Client: Which surface of this SnoaL-like domain-containing protein does my minibinder cover?

Target: MKLTRNEIKQLLRGWNHAWARHDLDMVMTFFHDDIFFENWTGACIKGVKALRKAWEPWFINHGNFRFLEQETFIDEQHQKVLYRWVLEWPSTEPGFEDKQEIRKGVDVIHFQDGKIINKLTYTKTTIEIDDKRLPLHL

Starting binder: SSEDGYLTDEELDAMADYLMKNMSRKEVERLVRRLQRVTFEIAFGGSADDIEAAIALAQNIMKLTQRLKKKLKEQQ

Co-folded model of the target and the binder:
Amino acid sequence: MKLTRNEIKQLLRGWNHAWARHDLDMVMTFFHDDIFFENWTGACIKGVKALRKAWEPWFINHGNFRFLEQETFIDEQHQKVLYRWVLEWPSTEPGFEDKQEIRKGVDVIHFQDGKIINKLTYTKTTIEIDDKRLPLHL
Amino acid sequence: SSEDGYLTDEELDAMADYLMKNMSRKEVERLVRRLQRVTFEIAFGGSADDIEAAIALAQNIMKLTQRLKKKLKEQQ
Repeated sequence: MKLTRNEIKQLLRGWNHAWARHDLDMVMTFFHDDIFFENWTGACIKGVKALRKAWEPWFINHGNFRFLEQETFIDEQHQKVLYRWVLEWPSTEPGFEDKQEIRKGVDVIHFQDGKIINKLTYTKTTIEIDDKRLPLHL
Repeated sequence: SSEDGYLTDEELDAMADYLMKNMSRKEVERLVRRLQRVTFEIAFGGSADDIEAAIALAQNIMKLTQRLKKKLKEQQ
């Protein structure tokens, strides 16, 4: 089953809503059972069960993360999306506690059967805290 | 610890009790904030070499953090 461009747009609005609510159960409904997630250091998690286990600790203690969509490119023919985002949340860096921390990145998303089957994440090598640019710690 | 890297409820309870007894309230609160951040870093920046161990670690941290937060609340 292929999604139309408008169906992809509607799905992405629901996706953004689920992340904004910090609702892991809702987020997980968007994934194909065979989801392949690659994090921004290249580590991979395959399958919805493993992915839920990996993300659950973060969602339970989410730290008030806020993902803000910046740009979205939709390739309807190939069922792919490039999603550019900003992550905002209170920093825990010593000396910067509760200051706004900003990270920027992109996801390449593939759909199969109306579900996300690949989510490939890339990020900038710097973060911004309280208007200062710092190296991303790994 | 268990055979798959997951701590038991008894181990987690003992760890939480030990930390509450041997650290000040302020030190425990600071630890909780750091542990919350670590779970994000494991999910999105963790090593590729042993993802199953990373998942188990993140799960243990979540469970410990929940216990510490509950105990801090009970002290007030």

Consultant: Its second and third helices and their connecting loop cover a tryptophan-rich patch of helix and strands, edged with charged residues. The structures and outcomes discussed here are computational predictions from a structural model, plausible but not verified by measurement.

Client: What does T39->F/F40->Y/A43->S do to the binder?

Consultant: T39 rests on target P57 and W58, F40 on target W40, W58, L87 and W89, and A43 grazes the surface. This variant is much less likely to bind, by the model. No reliable pose emerges; extra bulk and hydroxyls may suit this greasy patch poorly.

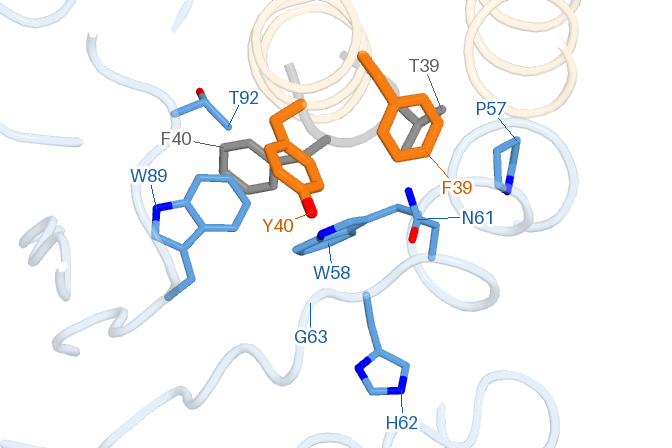
F40->Y and T39->F near target P57, W58 and W89, with old side chains gray, new ones orange and target residues blue. Each close-up shows one of several predicted models, with close polar atoms joined by dashes; a bond that most other predictions lack is treated as absent in the text.

Client: And Q59->Y?

Consultant: Q59 touches target P57 and hydrogen-bonds to E56 and the K53 backbone. Predicted binding is much stronger, making this the parent for further mutations. Tyrosine still bonds to E56 and lies against all three residues, probably burying more surface with its ring.

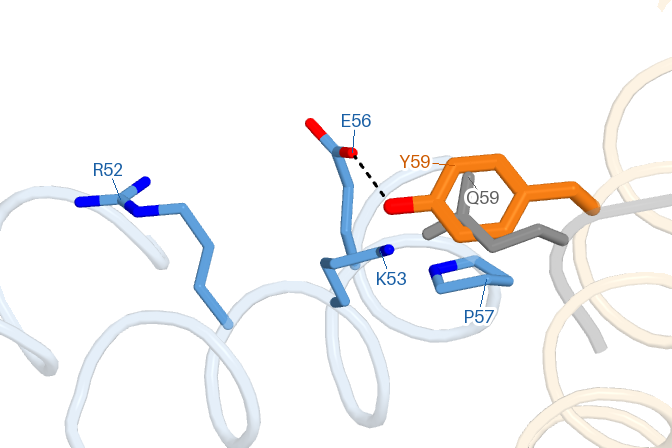
Q59->Y beside target K53, E56 and P57.

Client: What about Q36->L/R37->N/G45->V/A58->L?

Consultant: Q36 touches target N61, R37 pairs with target E101, G45 bonds to target T41, and A58 meets target P57. The variant is predicted to bind far worse. Its placement is uncertain, but a lost salt bridge or a strained loop could contribute.

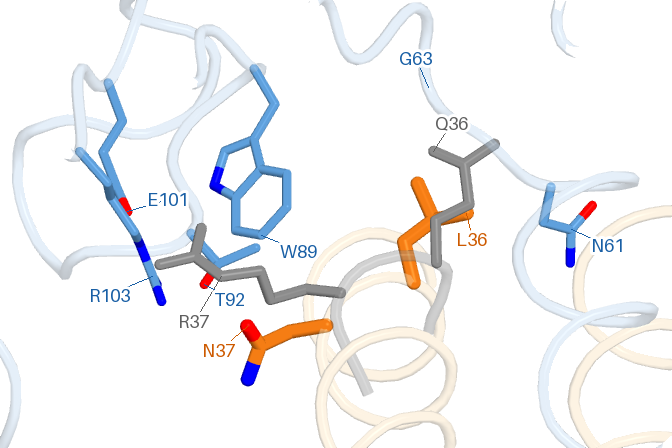
R37->N and Q36->L near target N61, W89 and E101.

Client: How does A43->E/Q66->Y/K69->D fare?

Consultant: A43 sits against target W55, Q66 against target I60, and K69 brushes target N61. This is a much poorer predicted binder. E43 contacts target N39 and A54 instead, while the other two find no steady partner. Burying a charge among aromatics is probably costly.

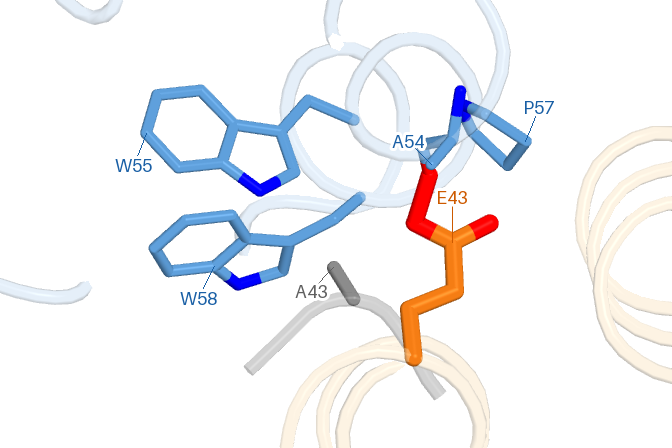
A43->E beside target A54, W55 and W58.

Client: And R33->K/T39->F/G45->Q?

Consultant: R33 pairs with target D98, T39 touches target P57 and W58, and G45 bonds to target T41. Predicted binding is far weaker. K33 and F39 keep those partners, but binder Q45 and F44 lose backbone bonds to target T41 and W40, respectively, suggesting a disturbed turn.

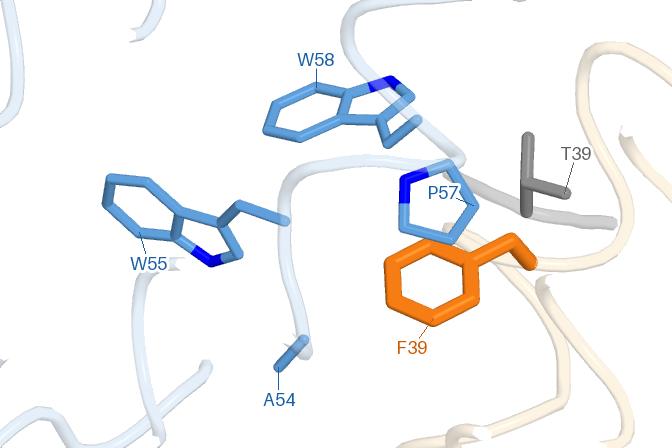
T39->F beside target P57 and W58.

Client: What happens with T39->M/I51->L/A58->S?

Consultant: T39 and A58 share target P57, while I51 has no steady contact in this parent. The variant is predicted to bind better and becomes the parent. L51 reaches target I45, M39 covers target P57 and W58, and S58 stays on P57. Improved hydrophobic fit is plausible, though no single mutation can be credited.

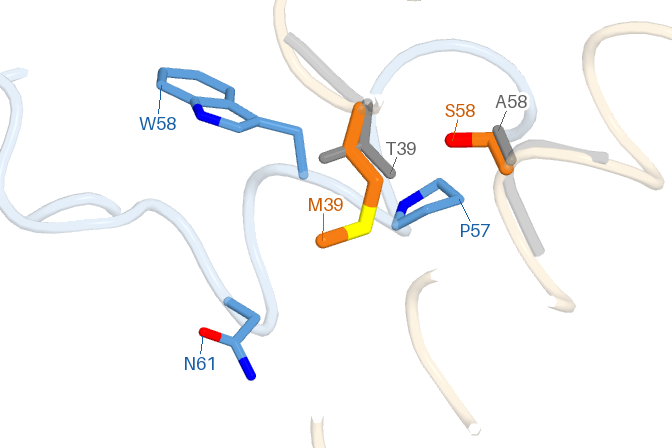
T39->M and A58->S near target P57, W58 and N61.

Client: And Q36->E/A48->G/I55->D?

Consultant: Q36 hydrogen-bonds to target N61, A48 lacks a steady partner, and I55 leans on target K53 and A54. This one is predicted to bind more weakly. E36 loses N61 and D55 loses A54, perhaps because carboxylates replace an amide donor and a nonpolar surface.

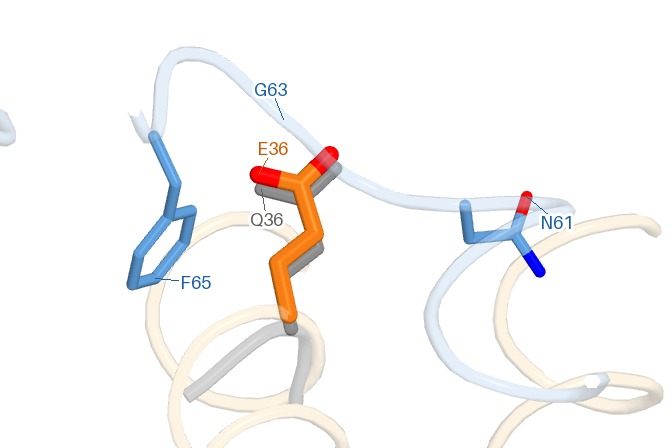
Q36->E near target N61 and G63.

Client: What about K63->E alone?

Consultant: Binder K63 makes no lasting target contact. Predicted binding is about the same, so the parent stays. Glutamate finds no partner either, which probably explains why reversing the charge matters little.

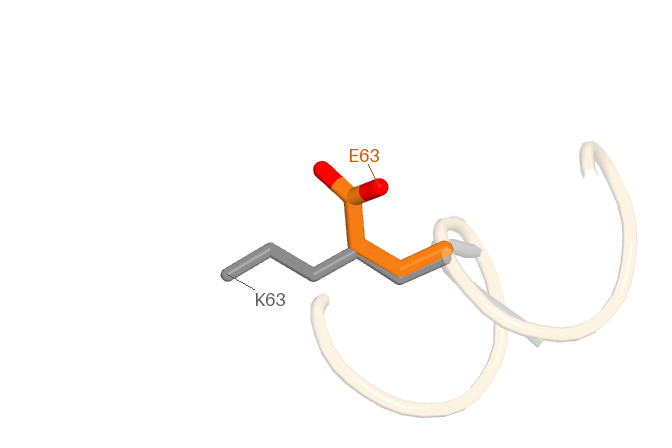
K63->E, with no target residue close enough to draw.

Client: And R37->V/A43->W/F44->L?

Consultant: R37 pairs with target E101, A43 meets target W55, and F44 nestles among target W19, W40, W55 and W58. By the model, binding is much less likely. The salt bridge goes, W43 moves onto target I45 and A54, and L44 loses W19 and W55, suggesting a poorly filled aromatic pocket.

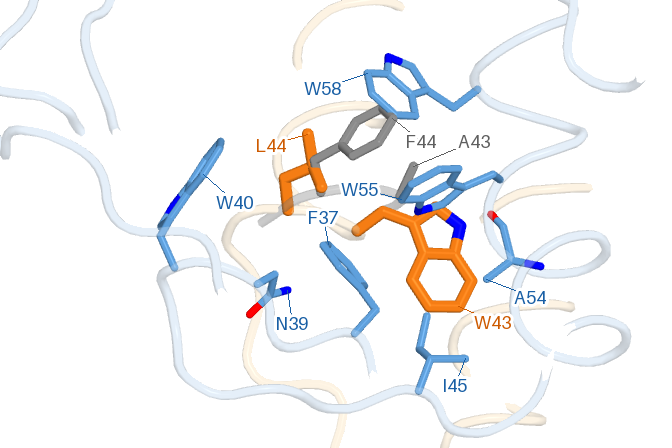
F44->L and A43->W among target W40, W55 and W58.

Client: How about A43->Q/Y59->R/K69->S?

Consultant: A43 touches target W55, Y59 covers target K53, E56 and P57, and K69 bonds to target N61. The result is a far poorer predicted binder. R59 forms a salt bridge with E56, apparently too little to offset contacts lost at K53, W55 and N61.

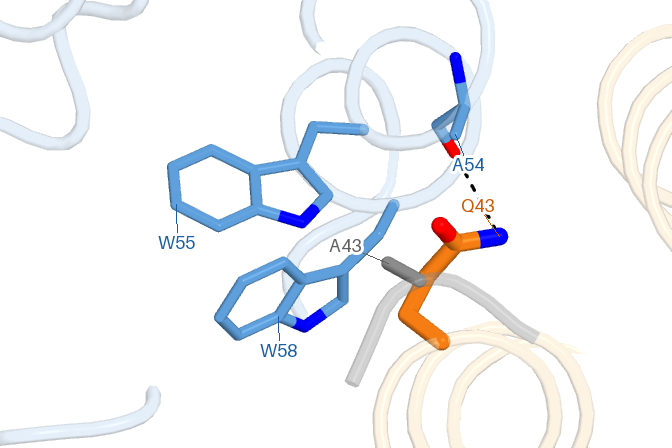
A43->Q near target A54, W55 and W58.

Client: And M39->L/A43->V/F44->D/I55->V?

Consultant: The first three contact the target's tryptophan cluster, and I55 touches target K53 and A54. The model makes binding far less likely and settles on no dependable arrangement. Aspartate in an aromatic pocket is a natural suspect.

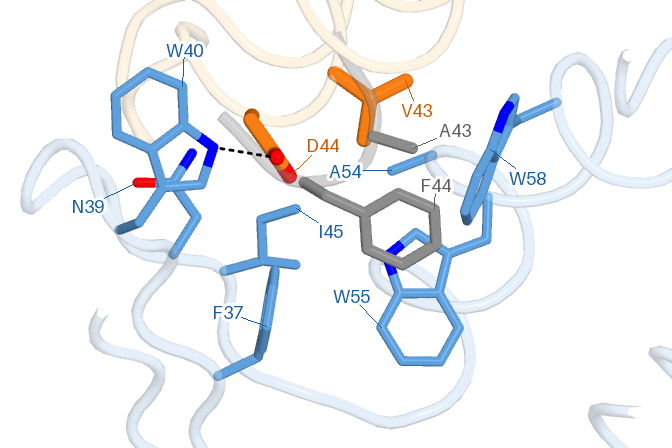
F44->D and A43->V among target W40, W55 and W58.

Client: What does M39->T/S58->F/T65->L do?

Consultant: M39 and S58 both touch target P57, and T65 meets target N61. Predicted binding is much weaker. Without a trustworthy pose, crowding of P57 by phenylalanine is only a guess.

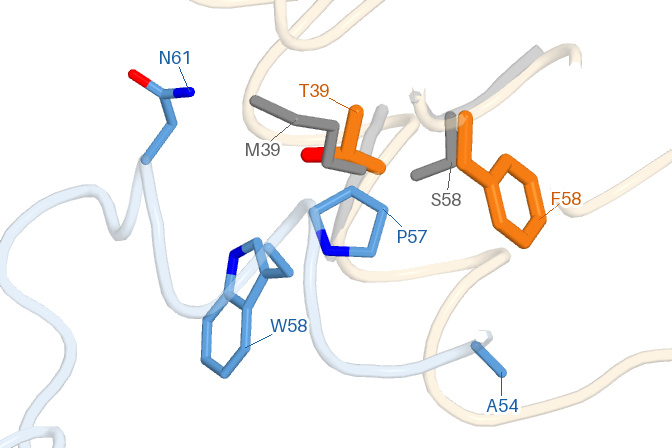
M39->T and S58->F near target P57 and W58.

Client: And M39->S/A43->G/Q66->V?

Consultant: M39 covers target P57 and W58, A43 rests on target W55, and Q66 skims target I60 and N61. The variant is predicted to bind much worse. S39 loses P57, and G43 keeps only its backbone bond to W55. The smaller residues probably leave gaps.

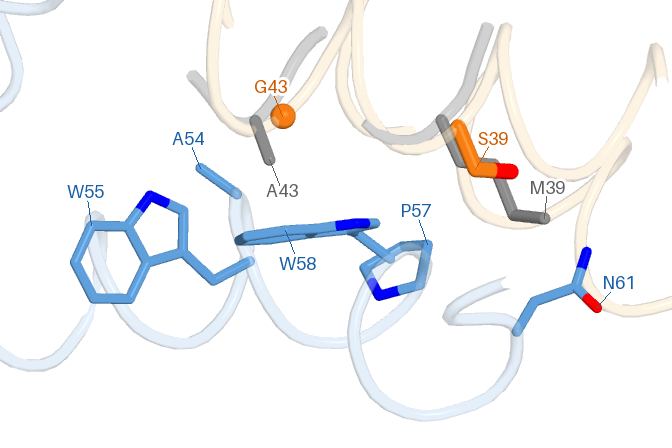
A43->G and M39->S near target W55, P57 and W58.

Client: What about A43->I/G45->Y/M62->V/K69->L?

Consultant: In order, these touch target W55, T41, the P57 and I60 pair, and N61. The variant is a much poorer predicted binder. Y45 gains broad contact, including target W40, L136 and R103, while binder F44 loses target W19 and L69 lets go of N61. The contacts do not readily explain so large a drop.

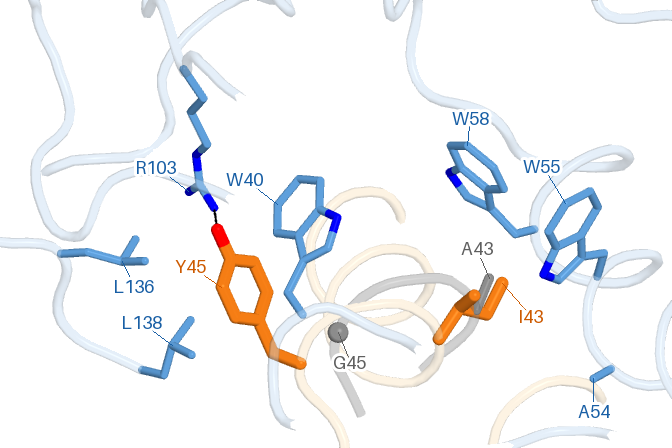
G45->Y and A43->I near target W40, W55, R103 and L136.

Client: And R37->Y/F40->W/F44->W?

Consultant: R37 pairs with target E101, and both phenylalanines sit among the target's tryptophans. Predicted binding is far weaker. The salt bridge vanishes, binder W40 shifts toward target H62, and binder W44 takes over target L87 and W89. The larger rings seem not to fit the original seats.

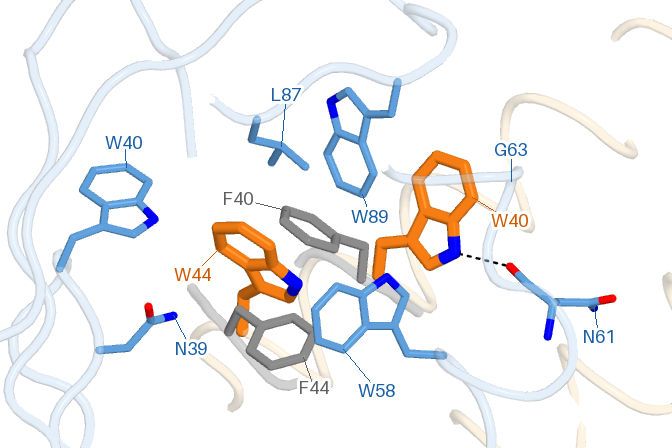
F44->W and F40->W among target W40, W58, L87 and W89.

Client: How does E27->Q/Q36->E/L51->I/Y59->N fare?

Consultant: E27 has no steady partner, Q36 bonds to target N61, L51 touches target I45, and Y59 spans target K53, E56 and P57. This variant is predicted to bind much more weakly. I51 retains I45, but E36 loses N61 and N59 only grazes P57. Removing tyrosine probably matters, given its earlier effect alone.

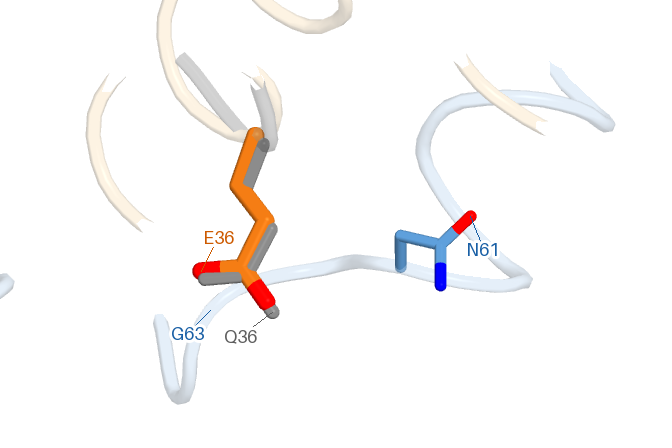
Q36->E beside target N61 and G63.

Client: And R37->F/F40->Y/F44->L/Y59->F?

Consultant: R37 and Y59 make polar bonds to target E101 and E56, respectively, while F40 and F44 occupy the aromatic patch. Binding is much less likely, by the model. No convincing complex forms, possibly because polar anchors and core fit suffer together.

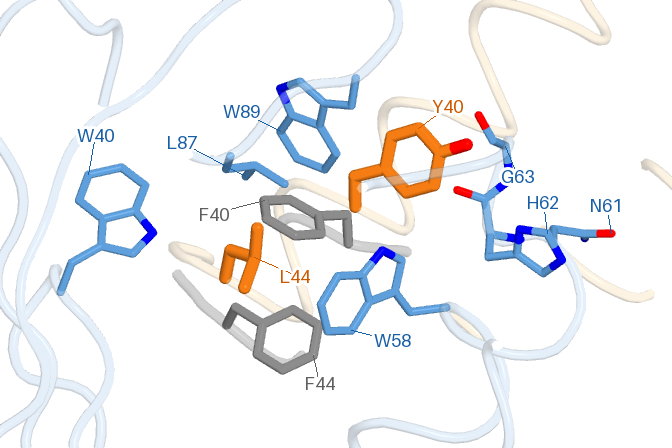
F40->Y and F44->L near target W40, W58 and W89.

Client: What about D4->N/L19->I/N60->D/K63->E?

Consultant: None of these steadily touches the target. The variant is predicted to bind more tightly and becomes the parent. N4 now meets target K53, and binder F44 and Y59 regain hydrogen bonds to the backbones of target W40 and K53. The other mutated residues stay uninvolved, so the benefit may be partly indirect.

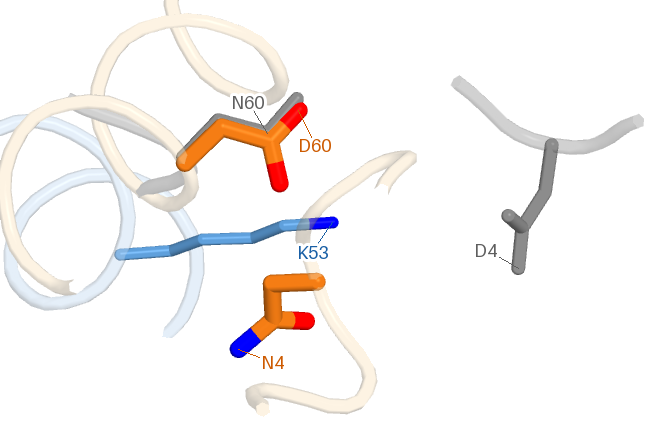
D4->N and N60->D with target K53, the old binder laid onto the new pose.

Client: Which design comes out best?

Consultant: That one, which is predicted to bind far better than the start. It carries Q59->Y, then T39->M/I51->L/A58->S, then D4->N/L19->I/N60->D/K63->E.

Final binder: SSENGYLTDEELDAMADYIMKNMSRKEVERLVRRLQRVMFEIAFGGSADDLEAAIALSYDIMELTQRLKKKLKEQQ

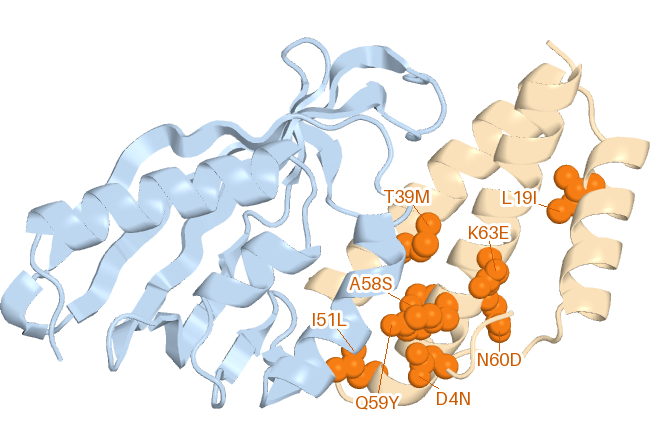
The whole final complex, with the target pale blue, the binder pale orange and side chains that differ from the start as orange spheres.

Client: So what does this target want from a binder?

Consultant: The predictions favor phenylalanines at binder positions 40 and 44 within the target's tryptophan cluster, alanine at 43, and glycines at 45 and 46, whose backbones bond to target T41. Along the target helix they favor tyrosine at binder position 59, the only gain traced to a single mutation. Nonpolar M39, L51, I55 and M62 and a small residue at 58 complete the binder's packing. At the rim, binder R33 and R37 pair with target D98 and E101, while binder Q36 and K69 hydrogen-bond to target N61.

They disfavor charge in the aromatic core, resizing binder positions 40, 43 or 44, bulk at 45 or 58, and acids at 36 or 55. Those warnings come from combined mutations, so each is less certain on its own.